# Side-chain changes at a nanobody interface with a Cx9C domain protein

The target is an IMS import disulfide relay-system CHCH-CHCH-like Cx9C domain-containing protein from Trichonephila, possibly just one domain of it.

Target sequence: MCVDKARDQGLCDDFVDCKTKLPKPLQTNYYKCIKQTYPDGSFGTCNEKQSLFGSSDKFSKYLSCLLTGLPEKSSLDDAGKKQYDVYKKCLHNVGDKCMKSQ

Starting nanobody (VHH), numbered sequentially along the chain: DVQLVESGGGLVHPGGSLRLSCAASGRTFSTNFLGWFRQAPGKDREFVAAIRWSDGSTYYADSVQGRFTISRDNDKNSVYLQMNSLKPEDTAVYYCAAIEADDDGVVLVAKIYWGRGTQVTVSS

Structure prediction before any mutation:
């Protein structure tokens, strides 16, 4: 993933900000999994020594947490689906910005 | 719709090996993760391994790191799980999953496709 590999704090901040646009059930699951996987509050720091998600072990735990919580969230209503599209557009913009800067 | 057909489960002694296969039909580029979850009796379904289709990156749970290997065959839209050094703790129903997620690692809630599962039993 471009943002994770770029080690650019501005891009990581933009990526994290997109999470505020998630539909509520998905947003709740996201914050729960961030707290579980990064309990010291260090998530979001990106520099030459640290990628956004950290080690592959941390990312795997984060992904497993998200996937464990997702079956109950699979039935978004129409408003939730539209909100998810807003979120996806936010991420595409960050990804485009990242690709142009690298 | 994505259809997932698992195979390769069975009974094996501790230290043995099994190879699971999952054939995915109807998959689109939007289902960009394929992987394996498992569920032991009385426990929650847990992550085992996944491969991101866009770049082939692989991800493993701590409990299987170094023992299991996920791989893919793009032409057949298939994924494989090579399970070595099996332990009784690996006993579970193993589910193939196809997931519509963005490449940035956020999983789409609305589109998880599950296989029927294949039983893996590791016992003396």
């Amino acid at each position: 993933m471009c943002v994770d590999k770029a080690r650019d704090q501005g891009l990581c901040d933009d990526f994290v900000d997109c999470k505020t646009k998630l539909p509520k059930p998905l947003q709740t699951n996201y914050y729960k999994c961030i707290k579980q996987t990064y309990p010291d509050g260090s998530f979001g720091t990106c520099n030459e020594k640290q990628s956004l998600f950290g080690s592959s072990d941390k990312f795997s735990k984060y992904l497993s947490c998200l996937l464990t919580g997702l079956p109950e969230k699979s039935s978004l209503d129409d408003a939730g689906k539209k909100q998810y599209d807003v979120y996806k557009k936010c991420l595409h913009n960050v990804g485009d910005k990242c690709m142009k800067s690298q | 719709d994505v259809q997932l057909v698992e195979s390769g489960g069975g009974l094996v002694h501790p230290g043995g090996s099994l190879r699971l296969s999952c054939a995915a039909s109807g998959r689109t580029f939007s289902t960009n993760f394929l992987g394996w979850f498992r569920q032991a009796p009385g426990k929650d379904r847990e992550f085992v391994a996944a491969i991101r289709w866009s770049d082939g990156s692989t991800y493993y749970a701590d409990s299987v790191q170094g023992r299991f290997t996920i791989s893919r065959d793009n032409d057949k839209n298939s994924v494989y799980l090579q399970m070595n050094s099996l332990k009784p703790e690996d006993t579970a129903v193993y589910y193939c999953a196809a997931i519509e997620a963005d490449d940035d690692g956020v999983v789409l809630v609305a589109k998880i496709y599950w296989g029927r599962g294949t039983q893996v039993t590791v016992s003396s």

The site is mostly helical. The binder's Phe47 and Tyr59 lie along target Ser60, Ser64 and Leu67, while its CDR3 reaches target Phe15, Lys19, Leu70, Tyr87 and Leu91. All structures and binding effects here are computed, and none has been tested experimentally. Each mutant is built on and compared with the best design so far, called the reference.

## The CDR3 loop and CDR2

Asp103Phe replaces a CDR3 residue that only grazes target Met1. It is predicted to be affinity-neutral and is not kept. The ring packs on target Leu91 and Gly95, but binder Val106 leaves target Lys19, perhaps cancelling the gain.

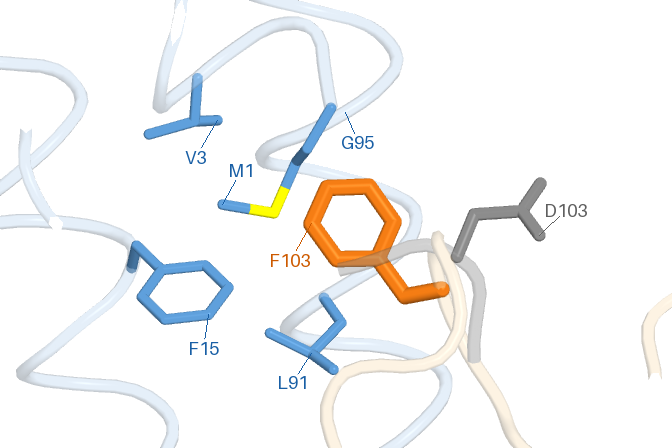
Asp103Phe near target Met1, Leu91 and Gly95, with the old side chain gray, the new one orange and target residues blue. Here and below, any dashes link polar atoms that lie close in one sampled model; the text counts only contacts that most of the models share.

Tyr59Trp/Asp102Phe/Asp104His/Val107Ile alters residues that respectively touch target Ser60, hydrogen-bond to Tyr87, rest on Phe15 and skim Leu63, Leu66 and Leu67. The set decreases predicted affinity. No reliable pose emerges, so contacts cannot explain why.

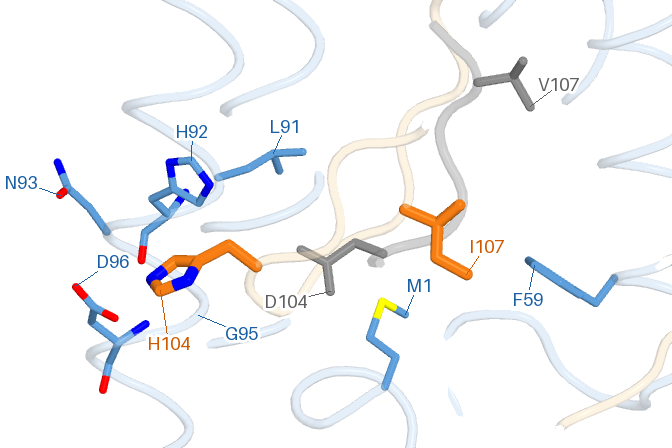
Asp104His and Val107Ile laid onto the earlier pose, with target Met1, Phe59 and Leu91.

Next is Gly105Glu/Val106Phe/Val107Pro/Ala110Gly. Val106 packs on target Lys19, Gly105 and Val107 brush the helix around target Leu63, and Ala110 has no steady partner. The mutant is predicted to be highly beneficial for binding and becomes the reference.

In a shifted pose, Glu105 hydrogen-bonds to the backbone of target Met1, and Phe106 packs on target Met1, Phe15 and Phe53. Pro107 sits on target Leu66, its backbone bonding to target Tyr62, while Gly110 forms a backbone-to-backbone hydrogen bond with target Pro71. Binder Asp102 now bonds to target Tyr84. Proline and glycine plausibly reshape the loop to fit, though no change can be credited alone.

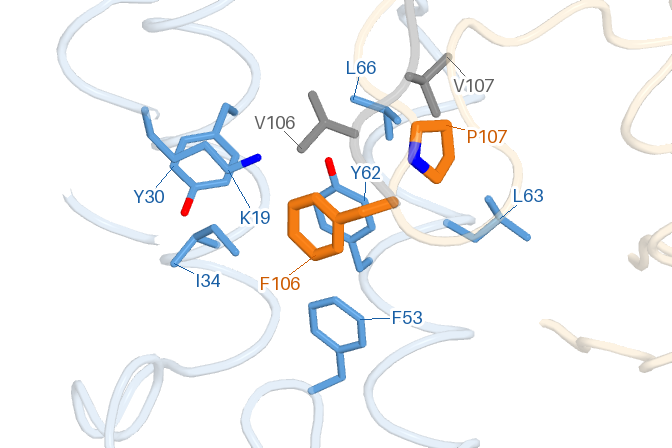
Val106Phe and Val107Pro among target Lys19, Phe53, Tyr62 and Leu66.

## CDR3 between target Met1 and Pro71

Gly110Arg puts a long side chain on the residue bonded to target Pro71. Predicted binding is greatly weakened. Arginine reaches target Tyr84, but the backbone bond goes, and binder Val109 trades target Leu26 and Lys73 for Leu67 and Leu70. The close approach to Pro71 may leave no room for a side chain.

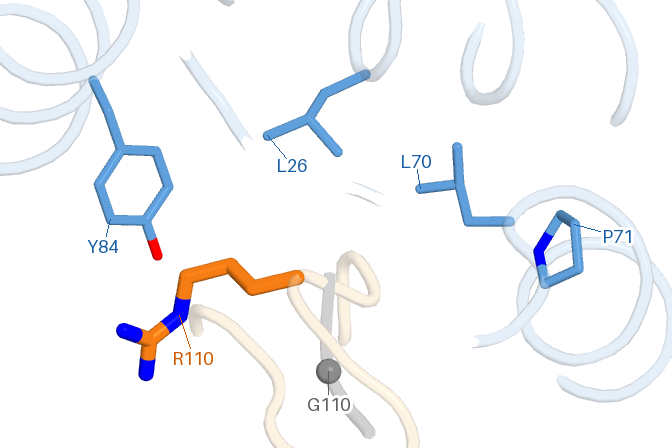
Gly110Arg with target Leu26, Leu70, Pro71 and Tyr84.

Glu105Trp/Phe106Ile changes the pair that holds target Met1, Phe15 and Phe53. This mutant is expected to bind far less avidly than the reference. The pose moves, with Trp105 taking over target Met1 and Phe15 and Ile106 making only glancing contacts. Moving the aromatic ring one position along apparently cannot replace the original pair.

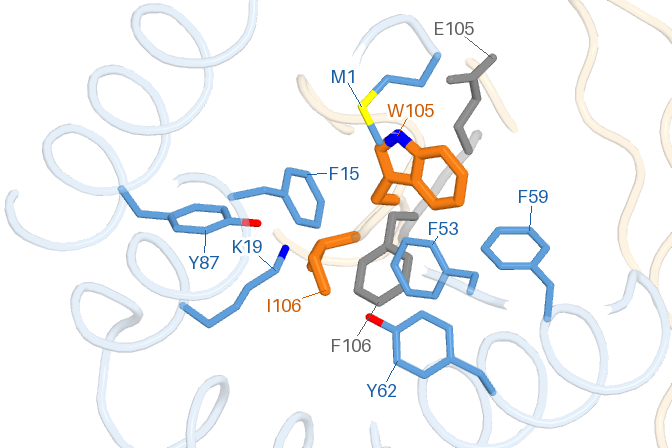
Glu105Trp and Phe106Ile near target Met1, Phe15, Phe53 and Tyr62.

Pro107Met removes the ring that sits on target Leu66 beside the bond to Tyr62. The mutant is expected to bind worse. Methionine packs on target Leu22, Tyr30, Leu66 and Tyr87, but the Tyr62 bond disappears and the shifted binder loses contacts with target Phe59, Leu63 and Leu67. Proline's rigidity probably matters more than extra hydrophobic reach.

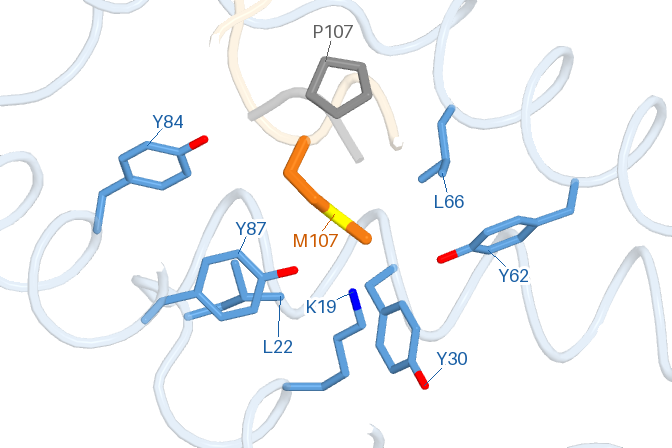
Pro107Met with the old binder laid onto the new pose, near target Tyr30, Tyr62 and Leu66.

Ile99Val/Glu105Gln/Leu108Ile/Gly110Tyr changes the residues contacting target Leu67, Met1, the Leu22/Tyr30/Tyr87 cluster and Pro71, respectively. The combination is predicted to be strongly affinity-reducing. Val99 and Ile108 still pack in the shifted pose, but Gln105 and Tyr110 lose their predecessors' hydrogen bonds. Losing the glycine is a plausible cause, though it is not isolated here.

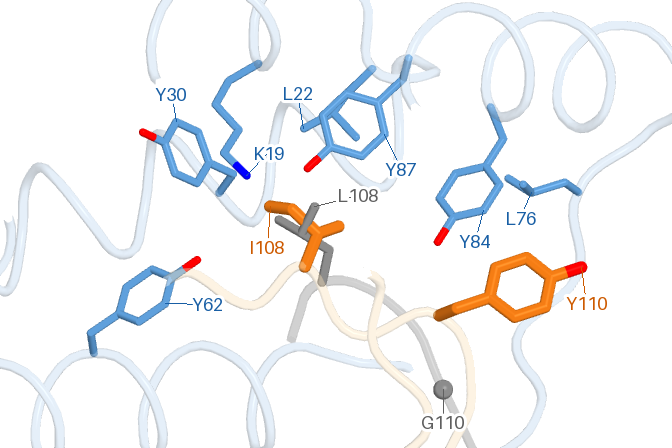
Leu108Ile and Gly110Tyr with target Leu22, Tyr30 and Tyr84.

In Ile99Leu/Lys111Phe, the old residues rest on target Leu67 and Glu72, respectively. The pair sharply decreases modelled affinity. Phe111 spreads over target Leu26, Pro71 to Lys73, Leu76 and Tyr84, and Leu99 adds target Leu70. However, the pose shifts, separating binder Tyr59, Asp102 and Phe106 from target Ser60, Tyr84 and Phe15. Local packing seems to come at the expense of the overall fit.

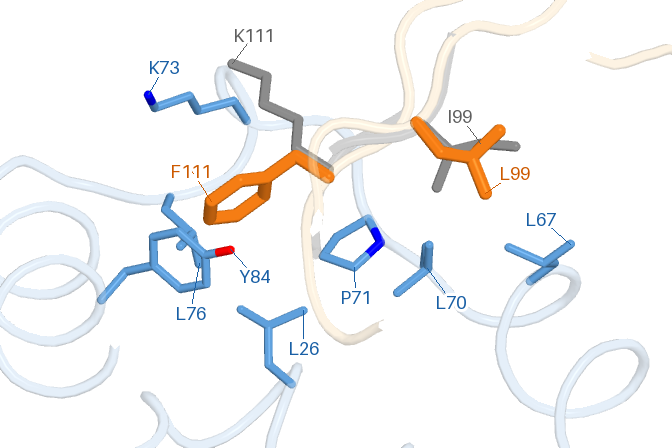
Ile99Leu and Lys111Phe with the old binder laid onto the new pose, near target Leu67, Pro71 and Tyr84.

Gly110Thr places a small, branched side chain at the contact with target Pro71. It is predicted to be very detrimental to binding. Like arginine, threonine touches target Tyr84 while the backbone bond and Val109's hold on target Leu26 and Lys73 vanish. Even modest bulk appears to be too much.

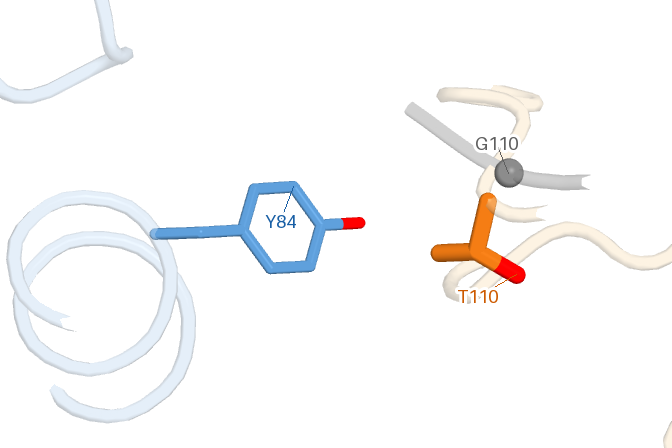
Gly110Thr with the old binder laid onto the new pose, beside target Tyr84.

Gly110Phe puts an aromatic ring at the same spot by target Pro71. Computed binding is again much weakened. The ring finds target Leu63, Leu66 and Leu67, but the backbone bond is lost, and binder Pro107 and Ile112 leave target Leu66 and Leu70. Such different replacements faring alike suggests that the loop needs glycine's compactness or backbone freedom.

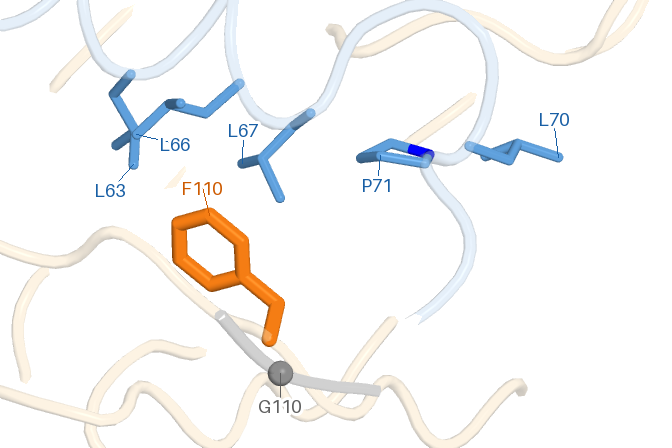
Gly110Phe among target Leu63, Leu66, Leu67 and Pro71.

Asp102Thr/Glu105Ile replaces the acids that hydrogen-bond to target Tyr84 and Met1. The mutant is predicted to bind much less avidly. Both bonds go, Ile105 settles on target Leu63 and Leu67, and binder Phe106 abandons target Phe15 and Phe53 as the pose changes. The acids may help keep the loop in register.

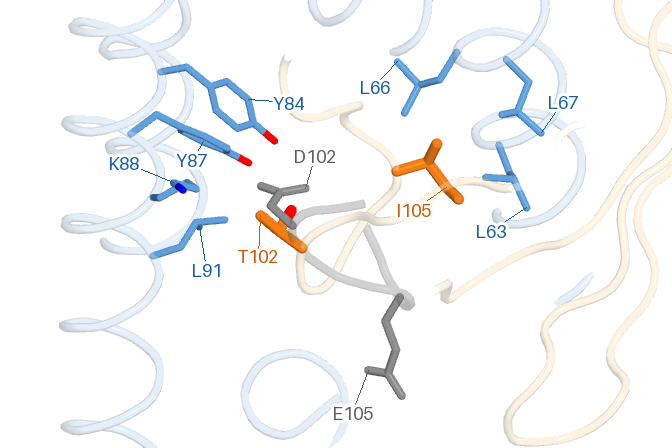
Asp102Thr and Glu105Ile with the old binder laid onto the new pose, near target Leu63, Leu67 and Tyr84.

## The CDRs and the target's helical face

Thr31Val/Leu108Ile pairs a CDR1 residue lacking steady contacts with the leucine on target Leu22, Tyr30 and Tyr87. It is predicted to bind better and becomes the reference. Ile108 exchanges target Tyr87 for Leu26, binder Phe106 gains target Phe59, and Val31 has no steady partner either. Isoleucine may suit this hydrophobic patch better, but an indirect effect of Val31 cannot be excluded.

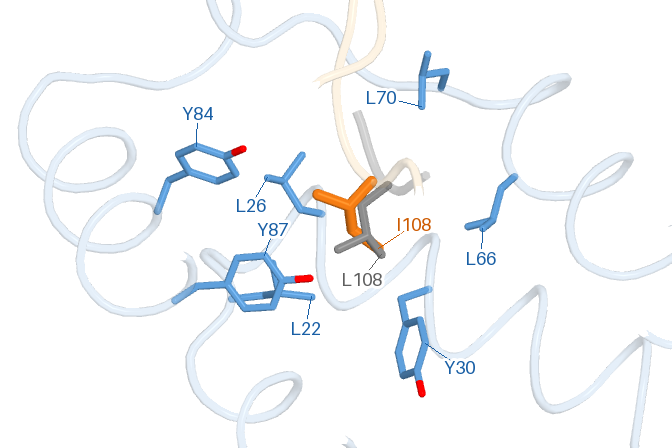
Leu108Ile with target Leu22, Leu26, Tyr30 and Tyr87.

Tyr59Lys/Ile99Val/Asp103Thr/Glu105Leu comes next. Binder Tyr59 covers target Phe59, Ser60 and Leu63, while the other three respectively pack on target Leu67, graze Lys88 and bond to Met1. The mutant is predicted to be strongly affinity-reducing. It yields no trustworthy pose, leaving the cause open.

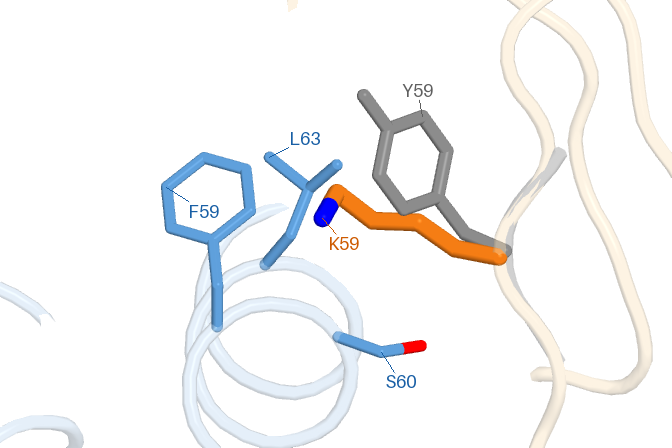
Tyr59Lys laid onto the earlier pose, beside target Phe59, Ser60 and Leu63.

Glu105Ile/Phe106Val/Pro107Thr/Gly110Ile rewrites the residues meeting target Met1, the Phe15/Phe53/Phe59 cluster, Leu63 and Leu67, and Pro71. These changes greatly decrease expected affinity. Ile105 now occupies target Phe15 and Phe53, Val106 bonds to target Tyr62, and Thr107 bonds to target Lys19 and Tyr87. The loop seems to slip by one residue, and Ile110 makes no bond to target Pro71.

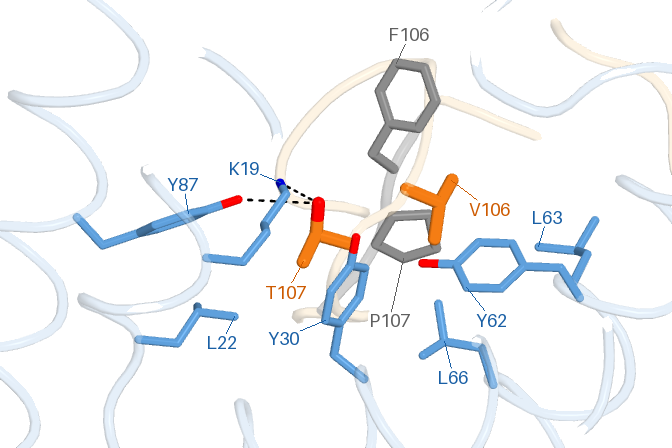
Phe106Val and Pro107Thr among target Lys19, Tyr62, Leu66 and Tyr87.

Ile99Pro/Phe106Tyr alters the contact with target Leu67 and the ring among target Met1, Phe15, Phe53 and Phe59. It is expected to be highly detrimental to binding. Pro99 keeps its partner, but Tyr106 touches only target Asp4 and Phe53, and the shifted pose brings binder Asp62 near like-charged target Asp57. Either a hydroxyl in a nonpolar patch or a constrained loop base could be responsible.

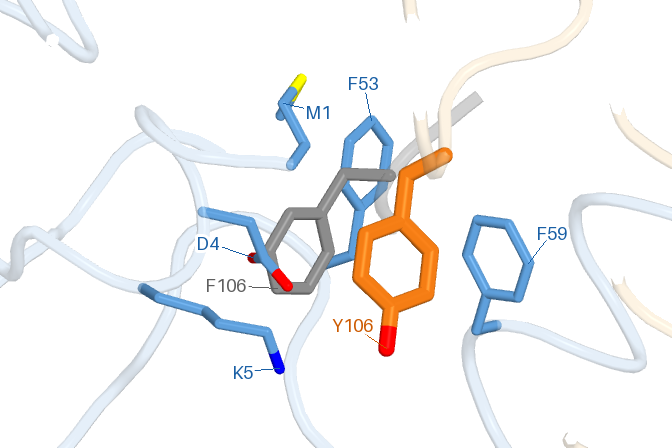
Phe106Tyr with the old binder laid onto the new pose, near target Met1, Asp4 and Phe53.

Leu34Met changes a CDR1 residue with no steady target contact. Predicted binding is essentially unchanged, and the reference stays. Methionine makes no lasting contact either, as fits a conservative swap outside the interface.

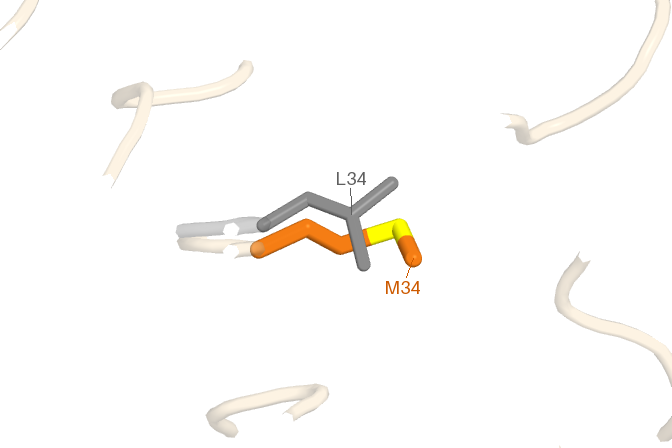
Leu34Met, with no target residue close enough to be drawn.

Ala101Val enlarges a CDR3 residue that also lacks a steady partner. This mutant is predicted to bind more avidly and becomes the reference. Valine only brushes target Leu70, but binder Phe33 and Pro107 gain target Phe59, and Pro107 recovers its backbone bond to target Tyr62 while leaving Leu63 and Leu67. The benefit is probably indirect, through the seating of the loop.

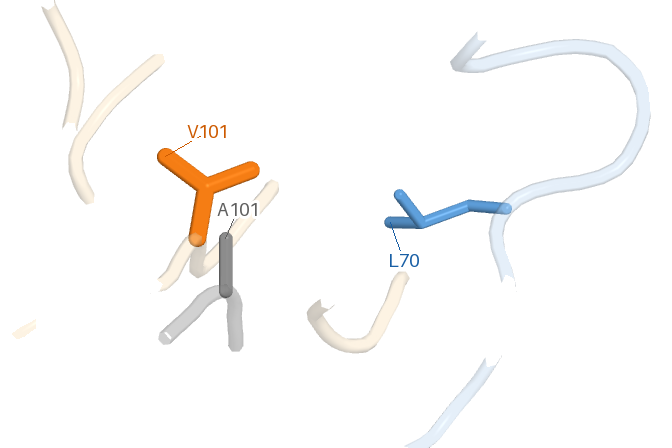
Ala101Val beside target Leu70.

Tyr59Asn/Asp102Glu/Pro107Tyr/Val109Phe changes the residues on target Phe59, Ser60 and Leu63, on Tyr84, on Tyr62 and Leu66, and on Leu26 and Pro71 to Lys73, respectively. The mutant is expected to bind far worse. Without a dependable pose, the loss cannot be traced to particular contacts.

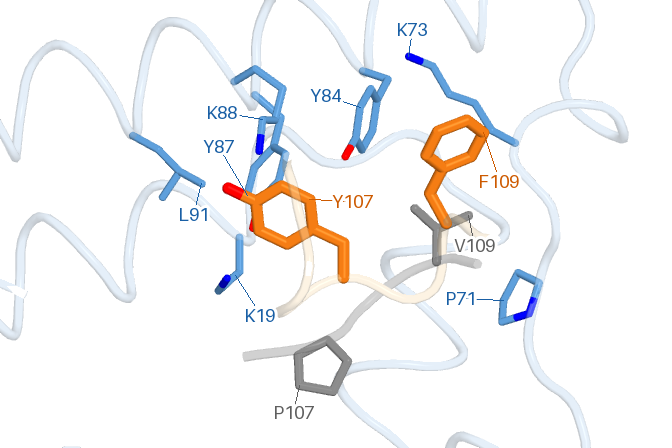
Pro107Tyr and Val109Phe laid onto the earlier pose, near target Lys19, Pro71, Tyr84 and Tyr87.

Tyr59Ser removes the CDR2 ring lying on target Phe59, Ser60 and Leu63. It is predicted to be strongly affinity-reducing. Serine touches only target Ser64, and binder Phe33 and Phe37 lose target Phe59 and Leu67. The tyrosine presumably helps seat the nanobody's body along this helix.

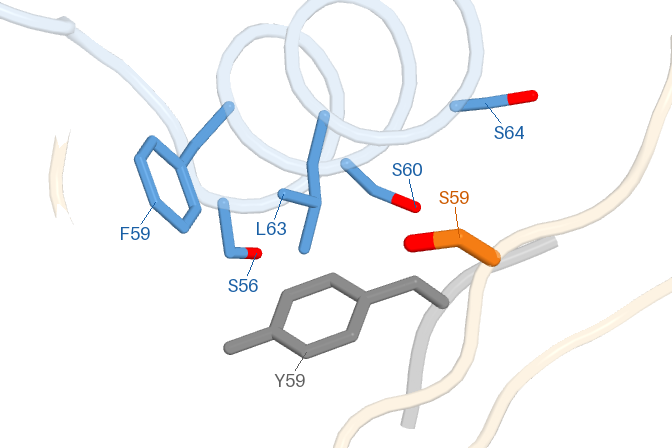
Tyr59Ser with target Phe59, Ser60, Leu63 and Ser64.

## The whole interface

The best design carries Thr31Val/Ala101Val/Gly105Glu/Val106Phe/Val107Pro/Leu108Ile/Ala110Gly. It has a confidently modelled interface and is predicted to bind far better than the start.

Final sequence: DVQLVESGGGLVHPGGSLRLSCAASGRTFSVNFLGWFRQAPGKDREFVAAIRWSDGSTYYADSVQGRFTISRDNDKNSVYLQMNSLKPEDTAVYYCAAIEVDDDEFPIVGKIYWGRGTQVTVSS

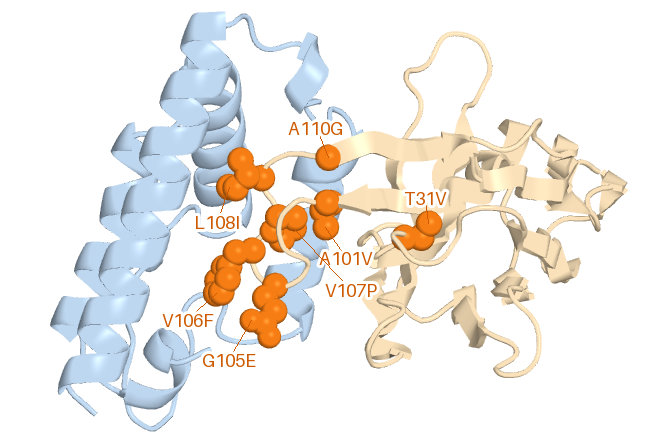
The final complex, with the target pale blue, the binder pale orange and side chains that differ from the start as orange spheres.

The predictions favor covering the target helix from Phe59 to Leu67 with binder Phe33, Phe37, Phe47, Tyr59 and Ile99, supported by a salt bridge from binder Asp62 to target Lys61. In CDR3, they favor phenylalanine at 106 for target Phe15 and Phe53, proline at 107 for target Tyr62 and Leu66, and branched aliphatic residues at 108 and 109 around target Leu26. Glycine at 110 allows the backbone bond to target Pro71, and valine at 101 seems to help indirectly.

Asp102, bonded to target Tyr84, and Glu105 also look worth keeping, although both were replaced only alongside other changes and Glu105 is not among the final model's main contacts. The predictions argue most clearly against any side chain at 110, shrinking Tyr59 to serine, trading Pro107 for a flexible methionine, and adding hydrophobic bulk that pulls the loop out of place.